# Designing a minibinder against a Lachnospiraceae amidase domain protein

How can a helical binder grip a surface that mixes small nonpolar side chains, exposed loop backbone and charges of both signs? That is the problem posed by this site on an N-acetylmuramoyl-L-alanine amidase domain-containing protein from Lachnospiraceae. All structures and binding effects described here are computed, and none has been measured.

Target sequence: MSICRGIAGRRGKNPVGIFIHNGADSQNATAAYYRNYLQNANLENGFAHYYVCSDGILQAEDDENCAWHCGDTSGNLNYLGIETCQSMGDLDVFKANEEKALQLAAEKCKQYGIVPNESTIMLHQEVFATACPHRSVEIHGGAAQTKAYFINRIKELVGESQSASADQEGENEEMRCLFTVEGKGAVYYFDGQKVITLGHPDELKIIQKIYKDNNGKDIPCYKWSPKAPWYARLMSVIYSKETTSI

Starting binder, 72 residues: VPKFSEERRERFRRNQRRNAYRAVAFLRRRFHANPGAGREIRDMARRLRKAFPDDPVLRALLAELEAEIRRR

The predicted pose of the binder on its target:
Amino acid sequence: MSICRGIAGRRGKNPVGIFIHNGADSQNATAAYYRNYLQNANLENGFAHYYVCSDGILQAEDDENCAWHCGDTSGNLNYLGIETCQSMGDLDVFKANEEKALQLAAEKCKQYGIVPNESTIMLHQEVFATACPHRSVEIHGGAAQTKAYFINRIKELVGESQSASADQEGENEEMRCLFTVEGKGAVYYFDGQKVITLGHPDELKIIQKIYKDNNGKDIPCYKWSPKAPWYARLMSVIYSKETTSI
Amino acid sequence: VPKFSEERRERFRRNQRRNAYRAVAFLRRRFHANPGAGREIRDMARRLRKAFPDDPVLRALLAELEAEIRRR
Repeated sequence: MSICRGIAGRRGKNPVGIFIHNGADSQNATAAYYRNYLQNANLENGFAHYYVCSDGILQAEDDENCAWHCGDTSGNLNYLGIETCQSMGDLDVFKANEEKALQLAAEKCKQYGIVPNESTIMLHQEVFATACPHRSVEIHGGAAQTKAYFINRIKELVGESQSASADQEGENEEMRCLFTVEGKGAVYYFDGQKVITLGHPDELKIIQKIYKDNNGKDIPCYKWSPKAPWYARLMSVIYSKETTSI
Repeated sequence: VPKFSEERRERFRRNQRRNAYRAVAFLRRRFHANPGAGREIRDMARRLRKAFPDDPVLRALLAELEAEIRRR
């Protein structure tokens, strides 16, 4: 029997997403503390499925049951609530708890087939007038930045066991470049599969920014000559007939 | 409607008001740590005021916070 004894009812289906909360609690708010607290608490004041603390993770309620964690009917019914504890305590302890909470969220995403995105990874303040997750929002520079950080970190954690699959997709991205041809005024973009003529300066700026943001370096840009027509060789390779036997 | 149902609802409202006061304290701490967050903090303050329109304590706490943000 769970600590919360199914008091909020059964969901009757898998969760469709996860809320990442902060406990607004002291350094003393350990898993041992919450185990004792929840047994005697008025659970109508709220509770989460999990409490992620410096001494471990307490599971307070079964995933198949609801929890009263966010003050929104759909959020309580359909989402797991993960509390990141000790958010008023030591910064390094809280940061470790946050990372463990995101690891737990990644495990649940894999378990239930949840794709991490803006609908499935939620902050409490998105559905209720609250500062929660207050410490995460402070650390990550705002609510939008916190949500993006949570989503991206959870994606990374889900994908760490799938790195071999990502290598094929990465090859196409690493082939991306810009080029110009001497005697022509256009900028060309090779996206890894095809060559596109850029028609507006903003198109160039967007490609350069996205590439740099994603890769930490400027997109390669080549200036090719009609005397050494590498662009023609590139086009020949791109549109070559696939080799089906040797 | 059972009596404990009304008592339960009143305890819930009291807890939500206390949580709102705590939220103002967190917003103030956040503003002191990062004055550049003033716009986002004012947006949350507006949401809190809308959620508890008849709470004079919360209104006073929010007014103090908003005045502090304007001085920067």

The binder meets the target with its first two helices. Each variant is compared with the parent sequence, meaning the best design up to that point.

## 1. Arg47Glu

What does reversing a charge on the binder's second helix do?

Result: The variant is predicted to bind far worse. Arg47 hydrogen bonds to the backbone of target Gln125 and Phe128, while the glutamate variant has no reliable placement. Arginine can donate hydrogen bonds to backbone carbonyls and glutamate cannot, which probably explains the loss.

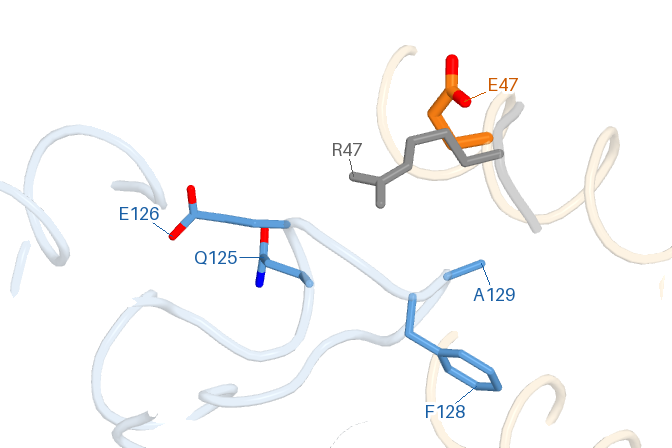
Arg47Glu overlaid on the parent pose near target Gln125 and Phe128, with the old side chain gray, the new one orange and target residues blue. In every panel, a dashed line is a polar contact in that particular model; the text follows the consensus of the predictions, so the two can differ.

## 2. Phe26Glu

Can an acid replace an aromatic ring on the first helix?

Result: Predicted affinity falls sharply. Binder Phe26 rests against target Ala24, Met88, Ala131 and His134, a largely nonpolar patch. With glutamate, the binding geometry becomes uncertain, plausibly because burying a charge here means shedding water with little in return.

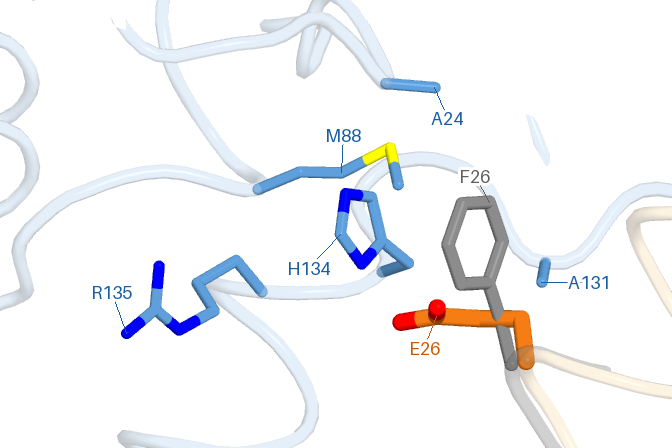
Phe26Glu overlaid on the parent pose near target Ala24, Met88, Ala131 and His134.

## 3. Glu40Leu

How does a hydrophobic side chain fare at position 40 of the second helix?

Result: It comes out far behind in the prediction. Binder Glu40 lies against target Gly142 and hydrogen bonds to the backbone of Ala143. Leucine has no polar group to accept such a bond, a likely reason why no dependable complex emerges.

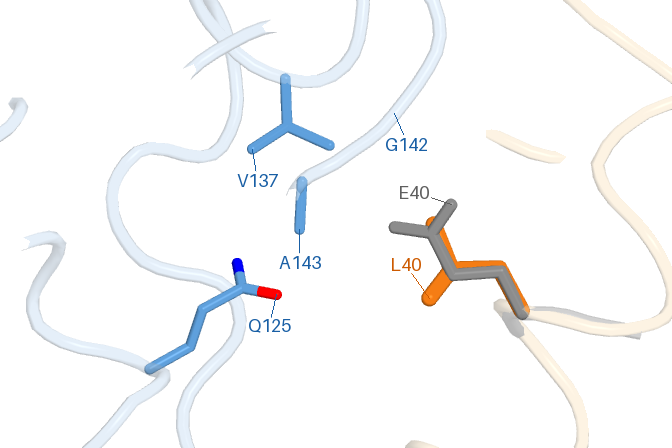
Glu40Leu overlaid on the parent pose near target Gly142 and Ala143.

## 4. Ala33Asp

What follows from adding an acid at the end of the first helix?

Result: The mutation is predicted to destabilize the complex severely. Binder Ala33 only grazes target Glu138. Aspartate would bring two negative charges together, so repulsion is a reasonable explanation, although the variant's position is too uncertain to confirm it.

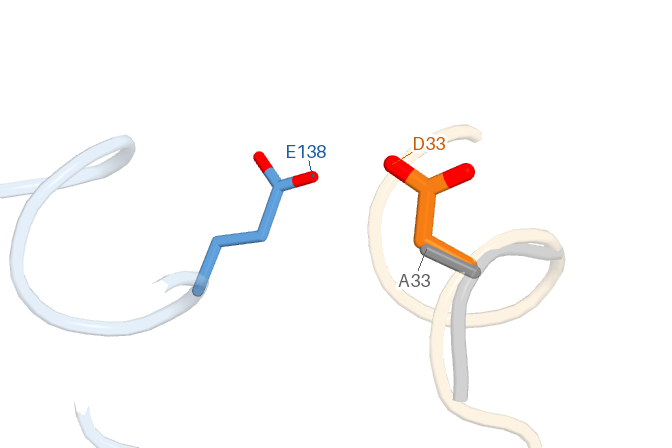
Ala33Asp overlaid on the parent pose near target Glu138.

## 5. Phe26Asp

Does a shorter acid behave differently at binder position 26?

Result: This variant too is far inferior by the score. The ring's packing with target Ala24, Met88, Ala131 and His134 gives way to an unresolved interface. Both acids fare alike, which points to charge or lost nonpolar surface more than to length.

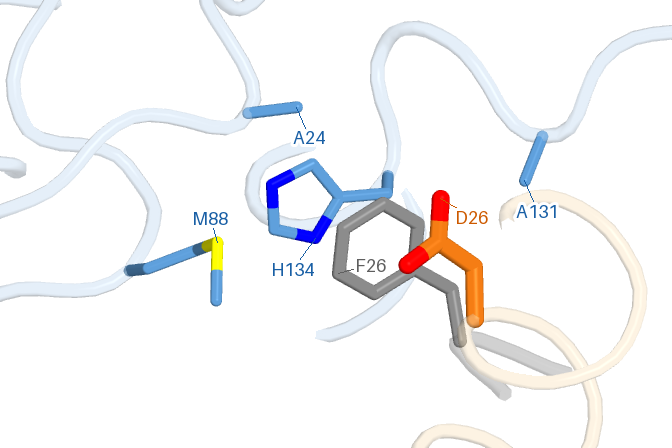
Phe26Asp overlaid on the parent pose near target Ala24, Met88, Ala131 and His134.

## 6. Ala25Gly

What happens when the first helix loses a methyl group?

Result: Predicted affinity rises, and this variant becomes the parent sequence. Neither alanine nor glycine at binder position 25 keeps a lasting contact with the target, so contacts do not explain the gain. Glycine usually weakens helices, but its flexibility might let this one settle differently.

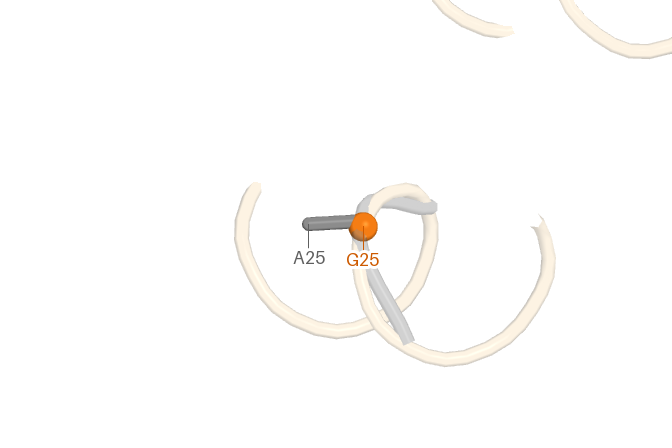
Ala25Gly, with no target residue close enough to be drawn.

## 7. Arg22Glu

How does a charge reversal play out on the first helix?

Result: Predicted binding is about the same, and the mutation is not kept. In the current parent, Arg22 hydrogen bonds to the backbone of target Ala24, whereas glutamate just brushes that residue. The bond appears dispensable, so a modelled hydrogen bond need not mark an essential position.

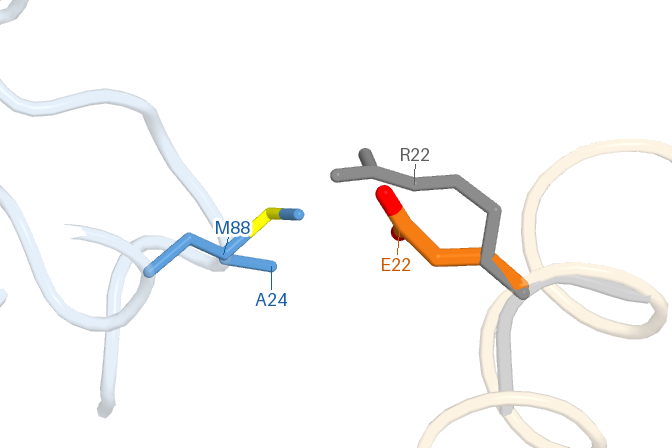
Arg22Glu near target Ala24 and Met88.

## 8. Leu48Gln

Can a polar side chain of similar size stand in for this second-helix leucine?

Result: The variant is predicted to bind much worse. Binder Leu48 packs against target Ala129, and with glutamine the complex cannot be modelled with confidence. An alanine methyl group offers an amide no hydrogen bond, so this spot probably favors hydrocarbon.

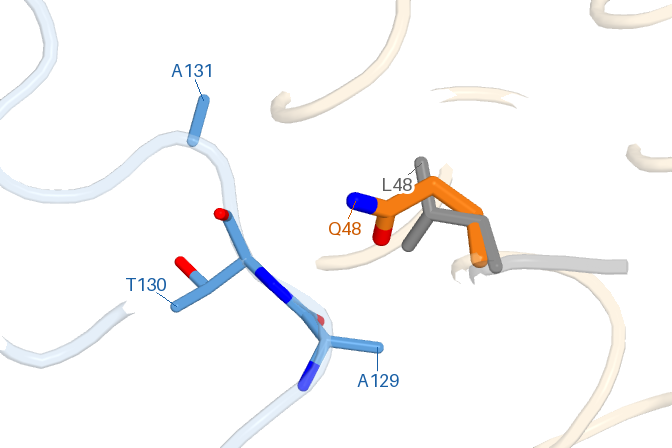
Leu48Gln overlaid on the parent pose near target Ala129, Thr130 and Ala131.

## 9. Glu40Ala

What if binder position 40 is trimmed to a methyl group?

Result: Predicted affinity drops steeply. Alanine cannot reproduce the glutamate's hydrogen bond to target Ala143 and offers less surface to Gly142, and its variant has no trustworthy pose. Since small alanine fares as poorly as leucine, the missing carboxylate is a likelier cause than crowding.

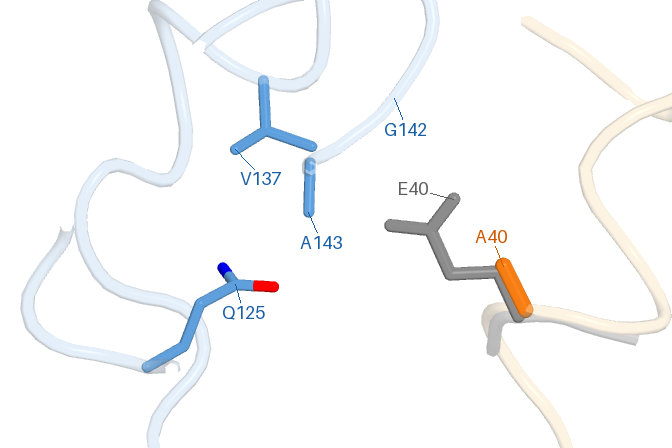
Glu40Ala overlaid on the parent pose near target Gly142 and Ala143.

## 10. Phe26Arg

How does a positive charge do at binder position 26?

Result: It is predicted to destabilize the complex greatly. Where phenylalanine covers target Ala24, Met88, Ala131 and His134, arginine yields no convincing arrangement. This patch seems to disfavor charge of either sign.

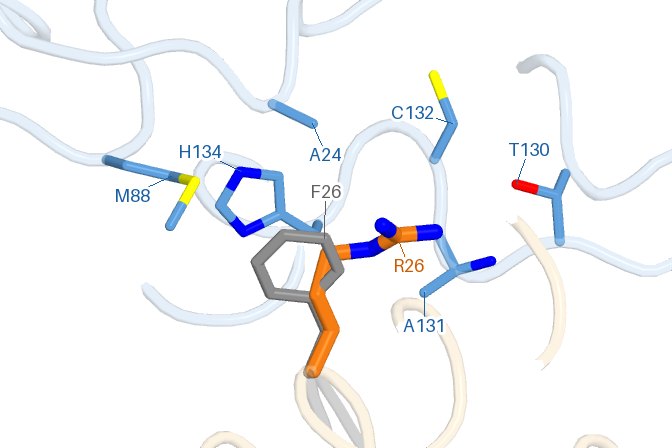
Phe26Arg overlaid on the parent pose near target Ala24, Met88, Ala131 and His134.

## 11. Phe26Leu

What does a smaller, aliphatic side chain do at the same position?

Result: The variant comes out ahead in the prediction and becomes the parent sequence, carrying Ala25Gly with it. Leucine gives up the contact with target Ala24 but retains Met88, Ala131 and His134. Nearby, binder Leu27 now packs against target Ala131, and binder Arg29 against target Met88. Less bulk may let the helix sit more snugly while preserving the nonpolar character that the charged replacements lack.

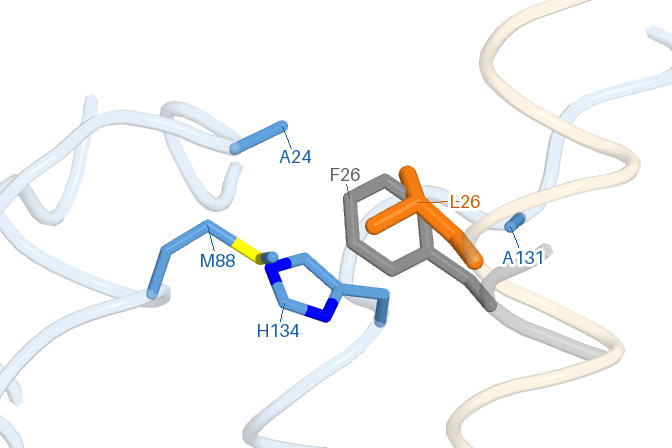
Phe26Leu near target Ala24, Met88, Ala131 and His134.

## 12. Leu48Phe

What is the effect of a larger hydrophobic side chain at binder position 48?

Result: Predicted affinity falls, so leucine stays. Phenylalanine keeps the contact with target Ala129 and adds Thr130, but binder Met44 loses its packing with both. The ring seems to gain at its neighbor's expense. Together with the glutamine variant, this suggests that both size and nonpolar character matter here.

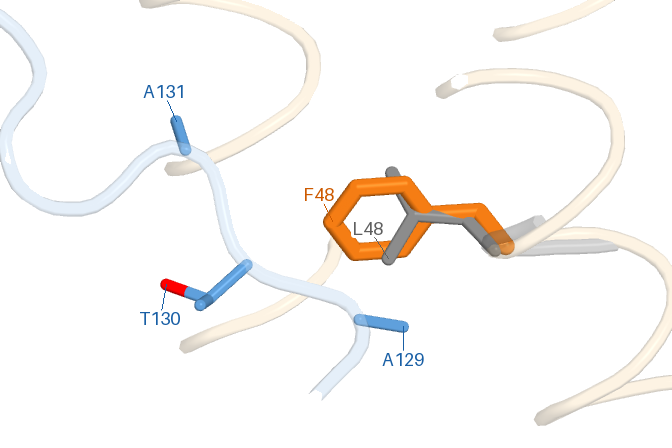
Leu48Phe near target Ala129, Thr130 and Ala131.

## 13. Ala33Ser

What does a hydroxyl group contribute at binder position 33?

Result: The variant is level with the parent by the score and is not carried forward. Ala33 now packs against target Glu138, and serine adds a hydrogen bond to that contact. Binder Arg29 also gains a salt bridge to Glu138. These polar interactions may only repay the cost of displacing water, though neutral serine is tolerated where aspartate, in an earlier parent, is not.

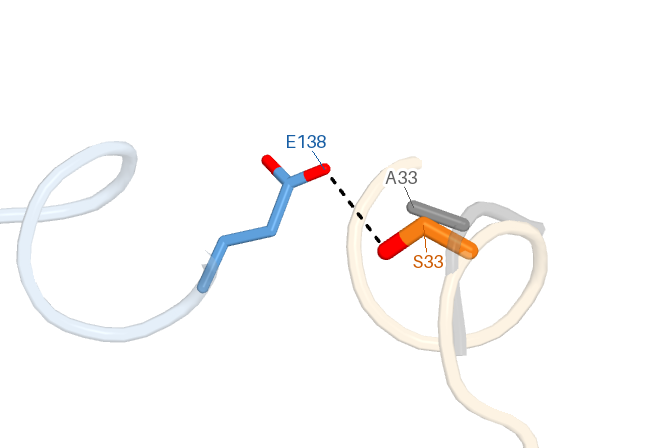
Ala33Ser near target Glu138.

## 14. Glu40Pro

How does proline fare at binder position 40?

Result: The variant is predicted to bind far worse. Glutamate's contacts with target Gly142 and Ala143 give way to an uncertain placement. Proline may distort the helix, but it also lacks the carboxylate, the simplest explanation shared with leucine and alanine.

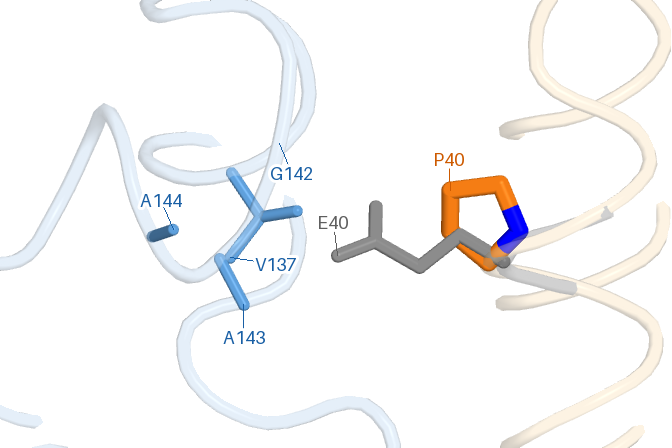
Glu40Pro overlaid on the parent pose near target Gly142 and Ala143.

## 15. Arg71Ala

Does removing a charge from the third helix matter?

Result: Predicted affinity hardly moves, and the parent sequence stands. Neither residue at binder position 71 touches the target consistently, which fits a position outside the interface.

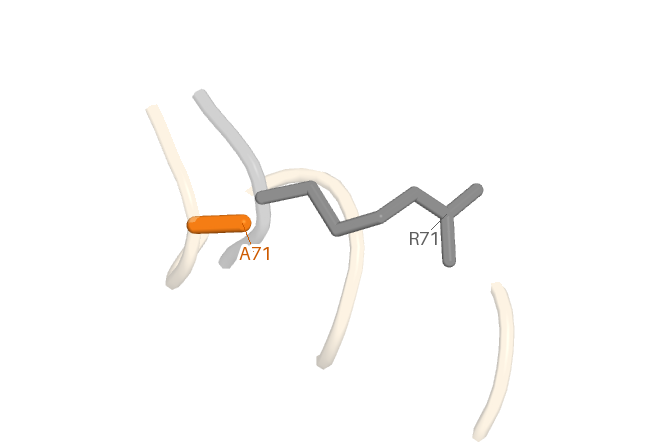
Arg71Ala, with no target residue close enough to be drawn.

## 16. Gly36Ser

What happens when a glycine in the loop after the first helix gains a side chain?

Result: The two designs come out even in the prediction, and glycine is retained. Binder position 36 makes no persistent target contact in either, and the loop apparently accommodates serine.

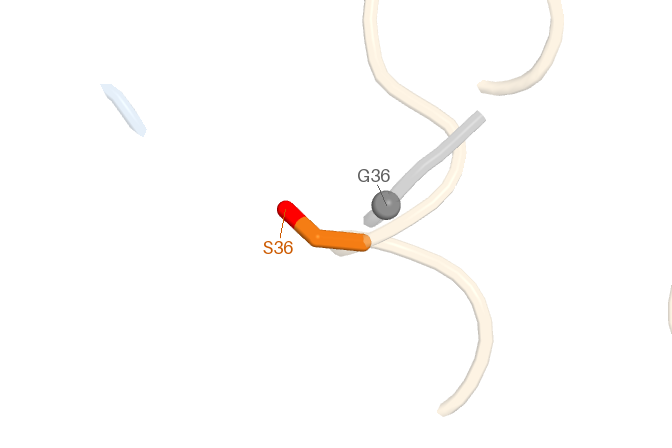
Gly36Ser, with no target residue close enough to be drawn.

## 17. Arg11Tyr

Can an aromatic ring replace an arginine early in the first helix?

Result: The variant is far inferior by the score. Binder Arg11 only skims target Asn42, yet the tyrosine variant cannot be placed reliably. So light a contact does not explain the loss, though the positive charge may help near target Glu44.

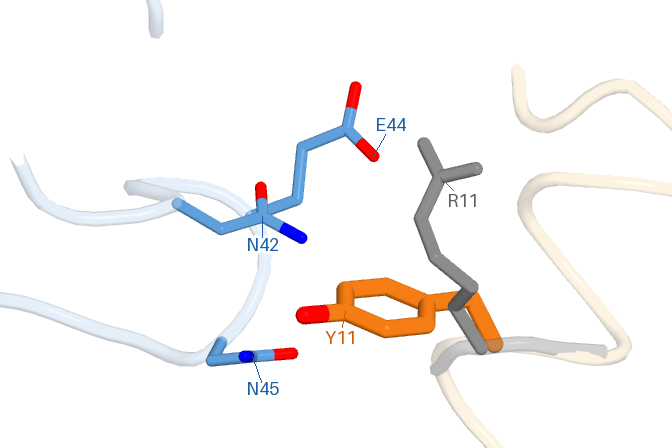
Arg11Tyr overlaid on the parent pose near target Asn42, Glu44 and Asn45.

## What the target wants from a binder

The best design overall combines Ala25Gly and Phe26Leu. It is predicted to bind far better than the starting binder, with a confidently modelled interface.

Final sequence: VPKFSEERRERFRRNQRRNAYRAVGLLRRRFHANPGAGREIRDMARRLRKAFPDDPVLRALLAELEAEIRRR

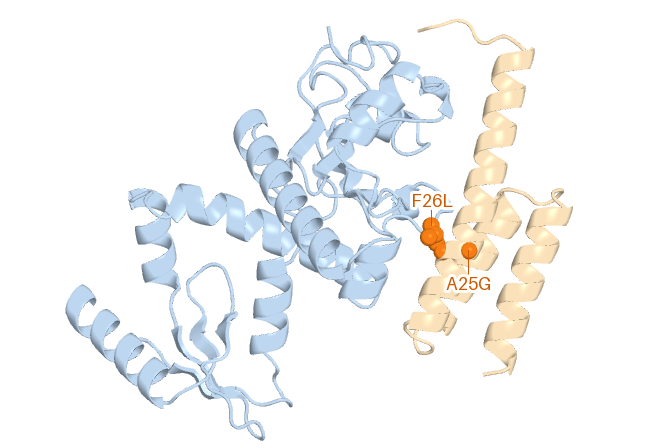
The whole final complex, with the target pale blue, the binder pale orange and the mutated positions 25 and 26 as orange spheres.

On the binder's first helix, the predictions favor a medium-sized nonpolar side chain at position 26, with leucine against target Met88, Ala131 and His134. They also favor glycine over alanine at 25, for unclear reasons, and accept a small neutral residue at 33 beside target Glu138.

On the second helix, they favor polar groups matched to the target's backbone: binder Glu40 for Ala143, and binder Arg47 for Gln125 and Phe128. Binder Leu48 suits target Ala129 and leaves room for binder Met44 to pack. Met44 itself is untested, as is the salt bridge from binder Arg8 to target Glu44.

The substitutions tried at binder positions 22, 36 and 71 make little difference. The predictions argue against charge at 26, aspartate at 33, an acid at 47, glutamine or phenylalanine at 48, tyrosine at 11, and loss of the carboxylate at 40.